Swapping residues in an antibody against a DUF2508 protein

The target is a DUF2508 domain-containing protein from Paenibacillus larvae: MLAWITTPKKAGKRNSYADQLDKLQLITDLKQAQAEWKNACLQFEYAKEEEEIDYAISVMEAAERKYTMLLRRAKRHNVNAY

The starting antibody Fv, numbered sequentially along each chain: VH: QVQLVQSGAEVKKPGSSVKVSCKASGGTFSRHPISWVRQAPGQGLEWMGGIMPIMGIANYAQKFQGRVTITADESTSTAYMELSSLRSEDTAVYYCARRQYGKGEPRIKIIWGQGTMVTVSS VL: DIQMTQSPSTLSASVGDRVTITCRASQSIDNNLAWYQQKPGKAPKLLIYKASILQSGVPSRFSGSGSGTEFTLTISSLQPDDFATYYCQQLEIFDSTFGGGTKVEIK

Backbone model:
Amino acid sequence: MLAWITTPKKAGKRNSYADQLDKLQLITDLKQAQAEWKNACLQFEYAKEEEEIDYAISVMEAAERKYTMLLRRAKRHNVNAY
Amino acid sequence: QVQLVQSGAEVKKPGSSVKVSCKASGGTFSRHPISWVRQAPGQGLEWMGGIMPIMGIANYAQKFQGRVTITADESTSTAYMELSSLRSEDTAVYYCARRQYGKGEPRIKIIWGQGTMVTVSS
Amino acid sequence: DIQMTQSPSTLSASVGDRVTITCRASQSIDNNLAWYQQKPGKAPKLLIYKASILQSGVPSRFSGSGSGTEFTLTISSLQPDDFATYYCQQLEIFDSTFGGGTKVEIK
Repeated sequence: MLAWITTPKKAGKRNSYADQLDKLQLITDLKQAQAEWKNACLQFEYAKEEEEIDYAISVMEAAERKYTMLLRRAKRHNVNAY
Repeated sequence: QVQLVQSGAEVKKPGSSVKVSCKASGGTFSRHPISWVRQAPGQGLEWMGGIMPIMGIANYAQKFQGRVTITADESTSTAYMELSSLRSEDTAVYYCARRQYGKGEPRIKIIWGQGTMVTVSS
Repeated sequence: DIQMTQSPSTLSASVGDRVTITCRASQSIDNNLAWYQQKPGKAPKLLIYKASILQSGVPSRFSGSGSGTEFTLTISSLQPDDFATYYCQQLEIFDSTFGGGTKVEIK
């Protein structure tokens, strides 16, 4: 709560706190997407039946696309998650 | 259609290092595993290691542990393999390969670079 | 590291023959095995993944079987285009090992 307590409304100083929260959320989302992608890859490795394997391929594709979307958003906000 | 374009052939002296690049062109930069595989003249395929660009985690075959470093630069869509303390038996064609998933047929592709000849001689 | 032992190293066969190539893993890899065909001067071509799933565009005379530690690639009726070197590969997300290869030659 500290950022908007300390700044008059002028000059956008209270937006600095909101910007920090947005960046932290993007970093959190990126780390979660990385974990989801890793789990999708493991699902593929454990898949035995052809239907399971095909489903796992779809999950891997979706997870990679989600990570890519979040990474593009992070770049627009000048956030580096790695 | 994604292509992997590798850096050009190199001639190296024993004891030196080589760094081979592998740039993805066309399509979306993939976060799928990128592997490095070599093949000495007249010999079989040998997996050296790989990297998962999303995680930035690299694994190496035990034979190359301590001599190989595999990295990826997402901003340039390029993977690198550096092999140090070169010996004559490191003379080989070095390939990068990427497993890609997607719509359509086939659902899985292995995309190979064109290969980079590295010759180690005195 | 997992060791992949492939046999035979060389195989002589005639067009129409049934060809069987074997790959053994030093420990269980479940079904995480791929088969490749390589012709001179070319990158390997994926034939089979997850031990038994035929890659799109690969002729149905190719089949794969096995799980755990023993795997087999079978060509039911060898064709002229099938004279090549074949590799198995233990292929997991973080780890891989190739077999030594099997050269299939014309008898």

All structures and binding outcomes here are computed, not measured.

1. Problem: Heavy-chain Ile54, in CDR-H2, rests against the target's Trp37 and Tyr67. Is I54M a predicted upgrade? Solution: No, more of a sidegrade. Methionine keeps both contacts and adds a backbone hydrogen bond to target Gln34. These aromatic rings seem to accept either hydrophobic side chain. The starting design remains the running best.

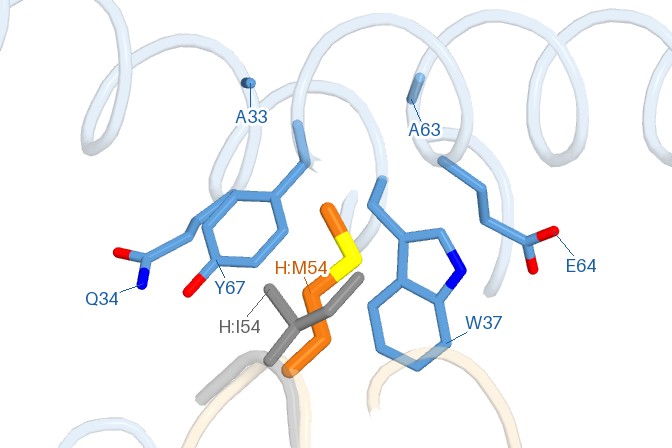
Heavy-chain I54M, with the old side chain gray, the new one orange and target residues, including Gln34, Trp37 and Tyr67, blue. Here and below, any dashes link polar atoms that lie close in one sampled model; only those that persist from model to model count as bonds in the text.

2. Problem: Heavy-chain Arg107, in CDR-H3, forms a salt bridge with target Asp54 and touches target Ile57. Does R107Y hurt or help predicted binding? Solution: It hurts. Tyrosine lies against the target's Glu50, Ile53, Asp54 and Ile57, but the salt bridge is gone. On this acidic patch, broader contact probably cannot replace a positive charge. Arginine stays.

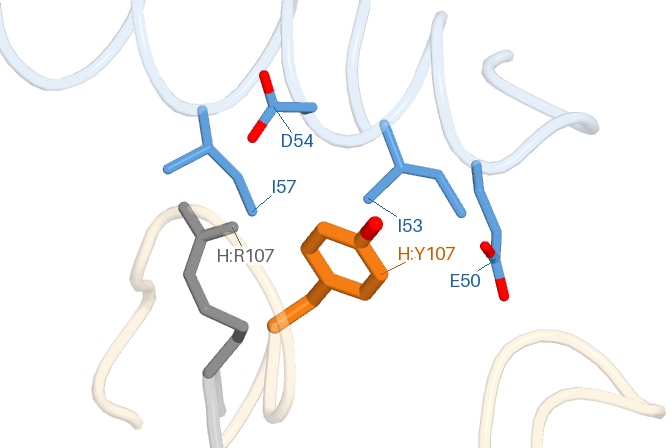
Heavy-chain R107Y near target Glu50, Ile53, Asp54 and Ile57, with the old binder laid onto the new pose.

3. Problem: Light-chain Lys50, in CDR-L2, hydrogen-bonds to the target backbone at Phe44, Glu45 and Ala47, and leans on target Phe44 and Ile53. Does K50N make a better binder in the predictions? Solution: No, a far worse one, with no reliable placement on the target. Lysine's charged tip suits the carbonyl oxygens exposed where a helix ends, and the short, neutral asparagine probably cannot reach them. Lysine stays.

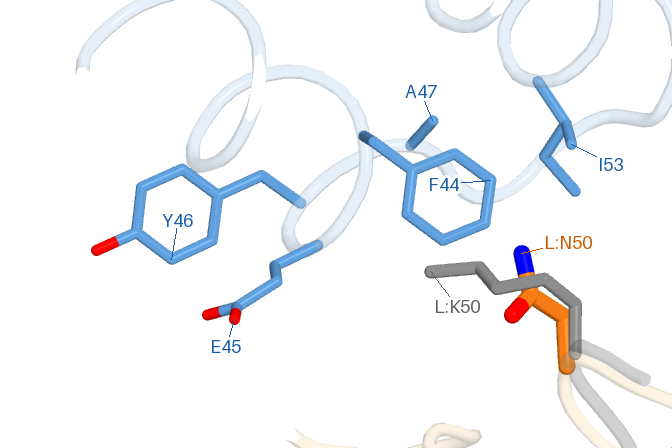
Light-chain K50N laid onto the earlier design's pose, near target Phe44, Glu45, Ala47 and Ile53.

4. Problem: Light-chain Glu92, in CDR-L3, sits against target Glu45, acid beside acid. With E92R, is the modelled complex more or less stable? Solution: More stable. Arginine still touches that glutamate, and light-chain Phe94 gains contact with target Lys38, though light-chain Ile53 leaves target Glu50. No new salt bridge appears, so relief of charge repulsion is the likely reason. This becomes the running best.

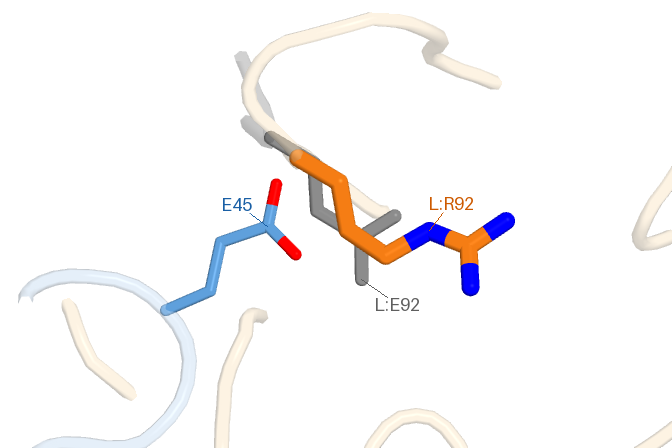
Light-chain E92R beside target Glu45.

5. Problem: Heavy-chain Arg31, in CDR-H1, lies against target Glu64 and forms a salt bridge with it. Is R31N a predicted upgrade? Solution: No, a sidegrade. Asparagine touches the target's Glu64 and Tyr67 and hydrogen-bonds to its Thr68, which may offset the lost salt bridge. The running best is unchanged.

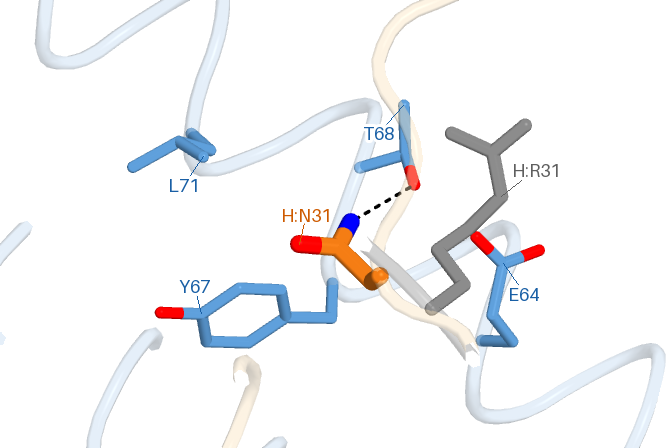
Heavy-chain R31N near target Glu64, Tyr67 and Thr68.

6. Problem: Light-chain Asn31, in CDR-L1, hydrogen-bonds to the backbone of target Ala47. Is N31T expected to hurt or help binding? Solution: Neither. Threonine trades that bond for contact with target Lys48, while CDR-H2 gains some contacts and loses others. The bond appears dispensable, but the swap is not carried forward.

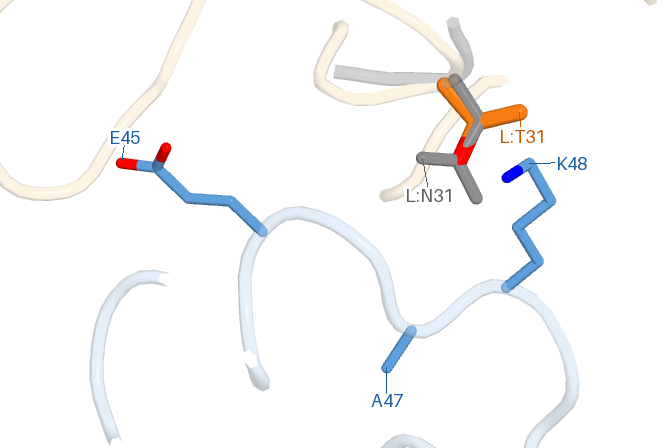
Light-chain N31T near target Ala47 and Lys48.

7. Problem: Heavy-chain Tyr101 rests on target Phe44 and Met60. Light-chain Asn32 touches target Glu45 and bonds to its backbone, and light-chain Ile53 grazes target Glu50 and Ile53. Does heavy-chain Y101W with light-chain N32A/I53V make a better predicted binder? Solution: No, a much worse one, and it is dropped. Tryptophan keeps the old contacts and adds target Ile57, while valine remains marginal. Alanine loses hold of the target, and light-chain Asn31 loses its hydrogen bond too. A loosened grip on the target backbone is a plausible cause, although no swap is isolated.

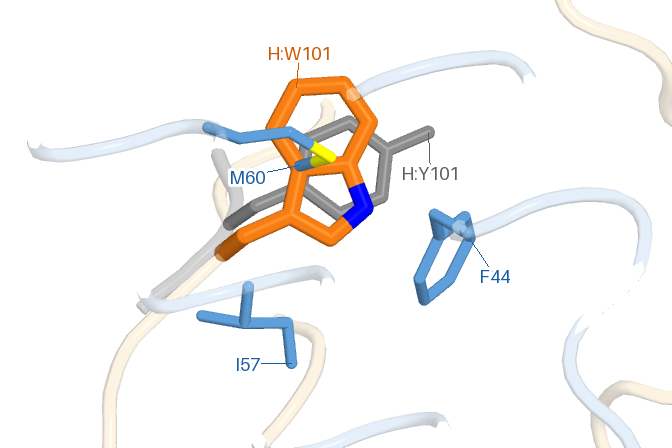
Heavy-chain Y101W among target Phe44, Ile57 and Met60.

8. Problem: Heavy-chain Arg31 pairs with target Glu64, while light-chain Asn31 and Lys50 bond to the target backbone around Ala47. With heavy-chain R31H and light-chain N31K/K50Q, is the modelled complex more or less stable? Solution: Less stable, so the running best stands. Histidine trades the salt bridge for contacts like asparagine's in round 5, and the new lysine only brushes target Lys48. Glutamine still leans on target Phe44 and Ile53 but makes none of Lys50's hydrogen bonds. Round 3 makes that loss the leading suspect, without clearing the other swaps.

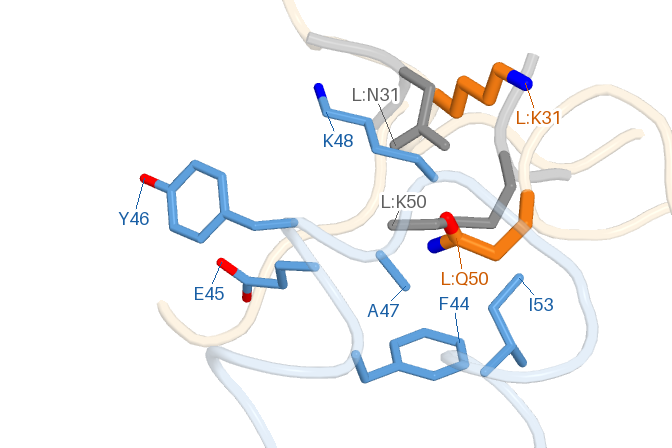
Light-chain N31K/K50Q near target Phe44, Glu45, Ala47, Lys48 and Ile53.

9. Problem: Heavy-chain Tyr101 and light-chain Lys50 both meet target Phe44. Light-chain Ile93 touches target Cys41 and Glu45, with a backbone hydrogen bond to the latter. Is heavy-chain Y101W with light-chain K50L/I93N a predicted upgrade? Solution: No, a large downgrade, with no dependable binding geometry. Leucine's side chain cannot donate Lys50's hydrogen bonds, and asparagine puts a polar group where a hydrophobic one sat. Any of the swaps could contribute, and none is kept.

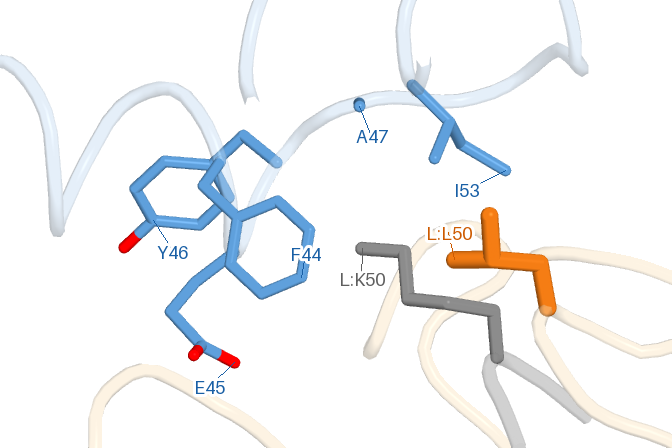
Light-chain K50L near target Phe44, Glu45, Ala47 and Ile53.

10. Problem: Heavy-chain Ile54 now meets the target's Gln34, Trp37, Glu64 and Tyr67. Heavy-chain Arg107 forms salt bridges with target Glu50 and Asp54, and light-chain Ile93 touches target Cys41 and Glu45. Does heavy-chain I54Y/R107A with light-chain I93V hurt or help predicted binding? Solution: It hurts badly and is discarded. Tyrosine's backbone bond goes to target Tyr67 instead of Gln34, and valine keeps its backbone bond but no longer nestles against target Glu45. Alanine loses both salt bridges. Given round 2, that is probably a major cost, though these swaps are only seen together.

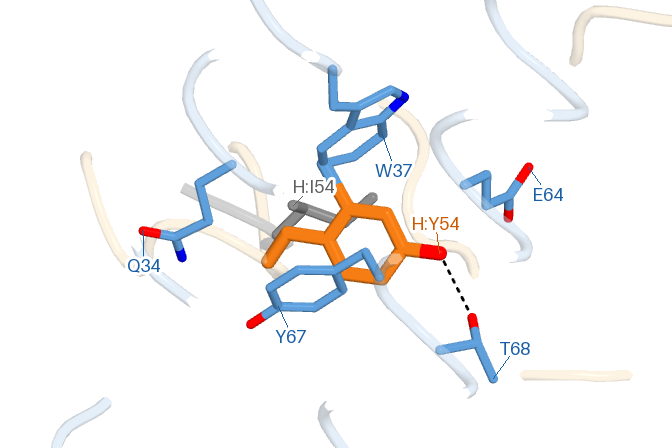
Heavy-chain I54Y near target Gln34, Trp37, Glu64 and Tyr67.

11. Problem: Heavy-chain Ile54 and Met55 both lie against target Gln34 and Trp37, with Met55 also reaching target Lys38. Heavy-chain Gly102 skims target Ile57 and Glu61. Does I54M/M55L/G102S make a better predicted binder? Solution: Yes, it does, and it becomes the running best. Methionine and leucine keep nearly the same partners, and serine remains peripheral, so the contacts do not explain the gain. A snugger fit or a stiffer CDR-H3 is possible. I54M alone made no difference in the starting design, and neither other swap is isolated.

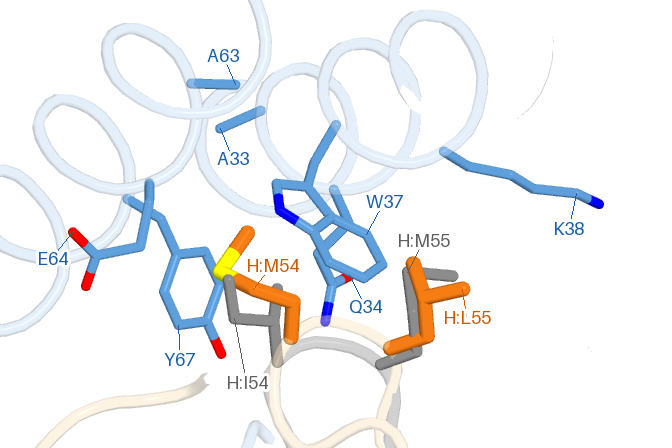
Heavy-chain I54M/M55L near target Gln34, Trp37, Lys38, Glu64 and Tyr67.

12. Problem: Heavy-chain Arg31 now engages the target's Glu64, Tyr67 and Thr68. Light-chain Asp30 grazes target Lys48, and light-chain Ile93 touches target Lys38, Cys41 and Glu45. With heavy-chain R31N and light-chain D30Y/I93M, is the modelled complex more or less stable? Solution: Less stable, and the swaps are dropped. Tyrosine finds target Tyr46, but methionine keeps only target Cys41 and the backbone bond to Glu45. Asparagine merely touches target Glu64, without the compensating hydrogen bond of round 5. Several small losses may be adding up.

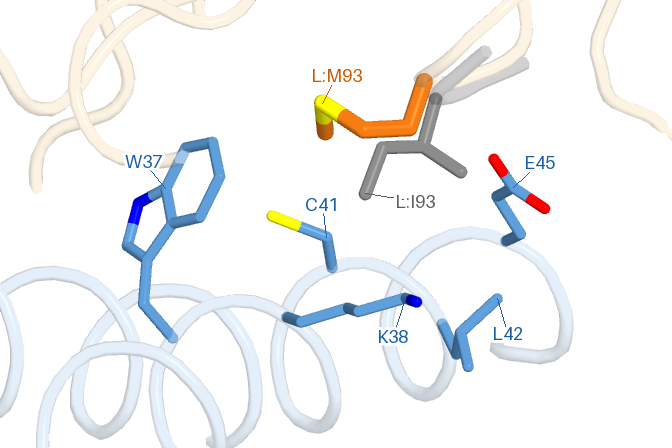
Light-chain I93M near target Lys38, Cys41 and Glu45.

13. Problem: Heavy-chain Gly56, in CDR-H2, makes no lasting contact with the target. Is G56D a predicted upgrade? Solution: No, a sidegrade. Aspartate finds no partner either, so its charge presumably has little to attract or repel. Glycine stays.

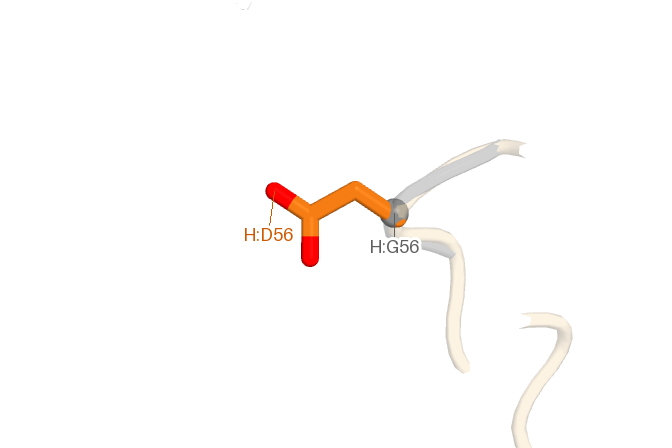
Heavy-chain G56D, with no target residue close enough to be drawn.

14. Problem: Light-chain Ile93 sits against target Lys38, Cys41 and Glu45. On its own, is I93M expected to hurt or help binding? Solution: Neither. Methionine touches target Lys38, Cys41 and Leu42 and preserves the backbone bond to Glu45. A flexible hydrophobic side chain evidently fits, so this swap alone is unlikely to explain round 12. Isoleucine stays.

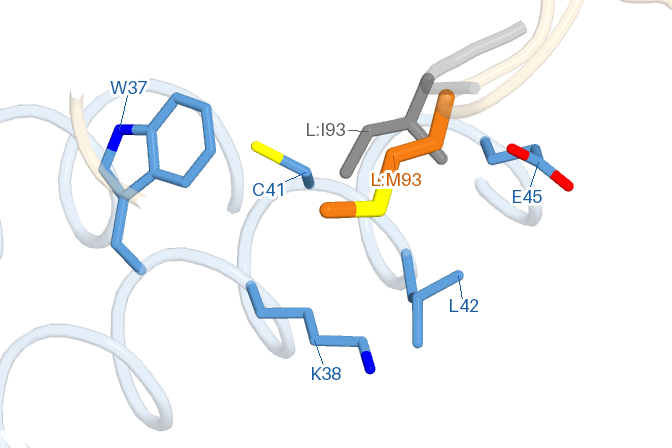
Light-chain I93M near target Lys38, Cys41, Leu42 and Glu45.

15. Problem: Heavy-chain Leu55 covers target Gln34, Trp37 and Lys38. Light-chain Asn32 bonds to the backbone of target Glu45, and light-chain Phe94 leans on target Lys38. Does heavy-chain L55V with light-chain N32V/F94V make a better predicted binder? Solution: No, a far worse one, so the running best stands. Heavy-chain Val55 reaches only target Trp37, and light-chain Val94 loses contact. Light-chain Val32 cannot make asparagine's hydrogen bond, and neighboring Asn31 loses its own, as in round 7. Thinner packing and lost bonds may share the blame.

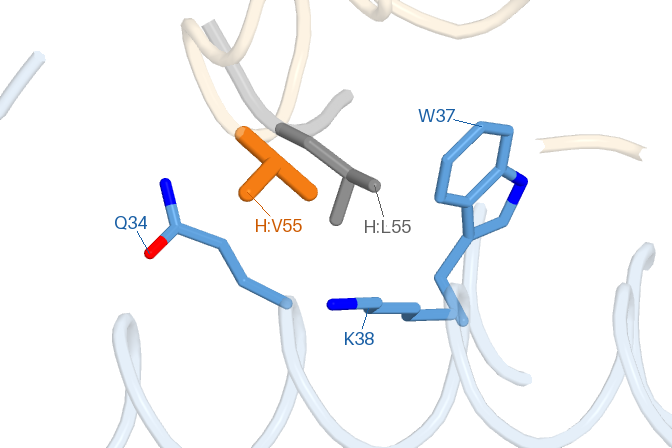
Heavy-chain L55V near target Gln34, Trp37 and Lys38.

16. Problem: Light-chain Asp30 only brushes target Lys48. With D30Y alone, is the modelled complex more or less stable? Solution: About equally stable. Tyrosine settles against target Tyr46, apparently trading one minor contact for another, and is not kept. Each swap from round 12 has now proved neutral alone, though R31N was tested on an earlier design, which suggests that tolerated swaps need not combine safely.

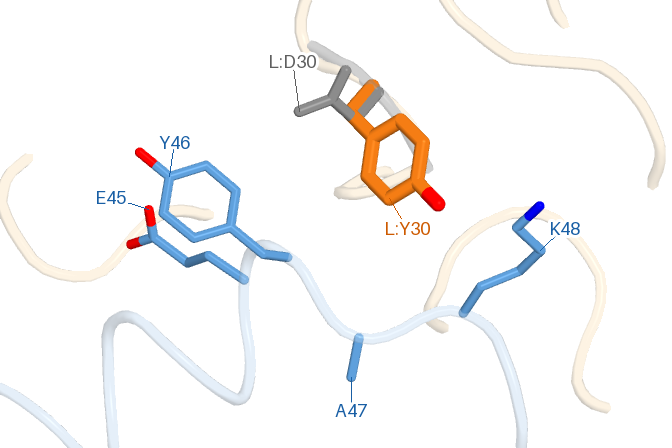
Light-chain D30Y near target Tyr46 and Lys48.

17. Problem: Heavy-chain Ser102 skims target Ile57 and Glu61, and heavy-chain Ile108 grazes target Phe44. Light-chain Ile93 lies against target Lys38, Cys41 and Glu45. Is heavy-chain S102T/I108Y with light-chain I93Y a predicted upgrade? Solution: No, a steep downgrade, and the binder cannot be placed with confidence. Every swap adds bulk, so crowding is plausible, but no contacts are available to confirm it or single out a position. None is kept.

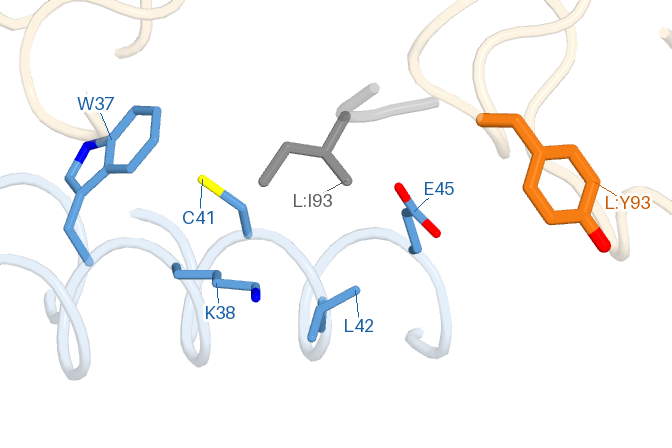
Light-chain I93Y laid onto the earlier design's pose, near target Lys38, Cys41 and Glu45.

18. Problem: Heavy-chain Glu105, in CDR-H3, has no persistent partner on the target. Does E105R hurt or help predicted binding? Solution: Neither. Arginine forms a salt bridge with target Asp54, but heavy-chain Arg107 already pairs with that residue, so another positive charge may add little. Glutamate stays.

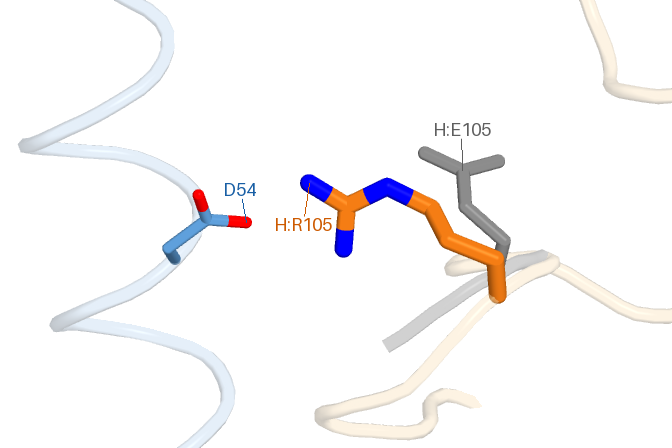
Heavy-chain E105R beside target Asp54.

The best design overall comes from round 11 and carries heavy-chain I54M/M55L/G102S and light-chain E92R. It has a confidently modelled interface and is predicted to bind far better than the starting antibody.

Its sequence is: VH: QVQLVQSGAEVKKPGSSVKVSCKASGGTFSRHPISWVRQAPGQGLEWMGGIMPMLGIANYAQKFQGRVTITADESTSTAYMELSSLRSEDTAVYYCARRQYSKGEPRIKIIWGQGTMVTVSS VL: DIQMTQSPSTLSASVGDRVTITCRASQSIDNNLAWYQQKPGKAPKLLIYKASILQSGVPSRFSGSGSGTEFTLTISSLQPDDFATYYCQQLRIFDSTFGGGTKVEIK

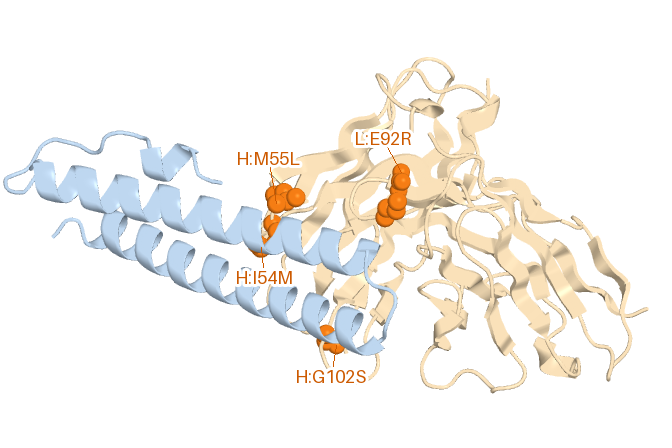
The whole final complex, with the target pale blue, the binder pale orange and side chains that differ from the start as orange spheres.

What does this target want from a binder? The predictions favor hydrogen-bond donors facing its backbone from Phe44 to Ala47, above all light-chain Lys50 and probably light-chain Asn32. They favor arginine at heavy-chain 107, against target Glu50 and Asp54, and arginine over glutamate at light-chain 92, beside target Glu45.

The favored design also covers target Trp37 with hydrophobic side chains, heavy-chain Met52, Met54 and Leu55, and rests heavy-chain Tyr101 on target Phe44, Ile57 and Met60. Isoleucine or methionine suits light-chain 93, over target Cys41, with light-chain Phe94 against target Lys38. Heavy-chain 31, 56 and 105 and light-chain 30 and 31 each tolerate a lone swap without gaining from it.

The predictions argue against neutral replacements for light-chain Lys50 or heavy-chain Arg107 and against an acid facing target Glu45. Less certainly, they discourage shrinking the hydrophobic contacts, adding bulk at several positions at once, and assuming that individually harmless swaps will be harmless together.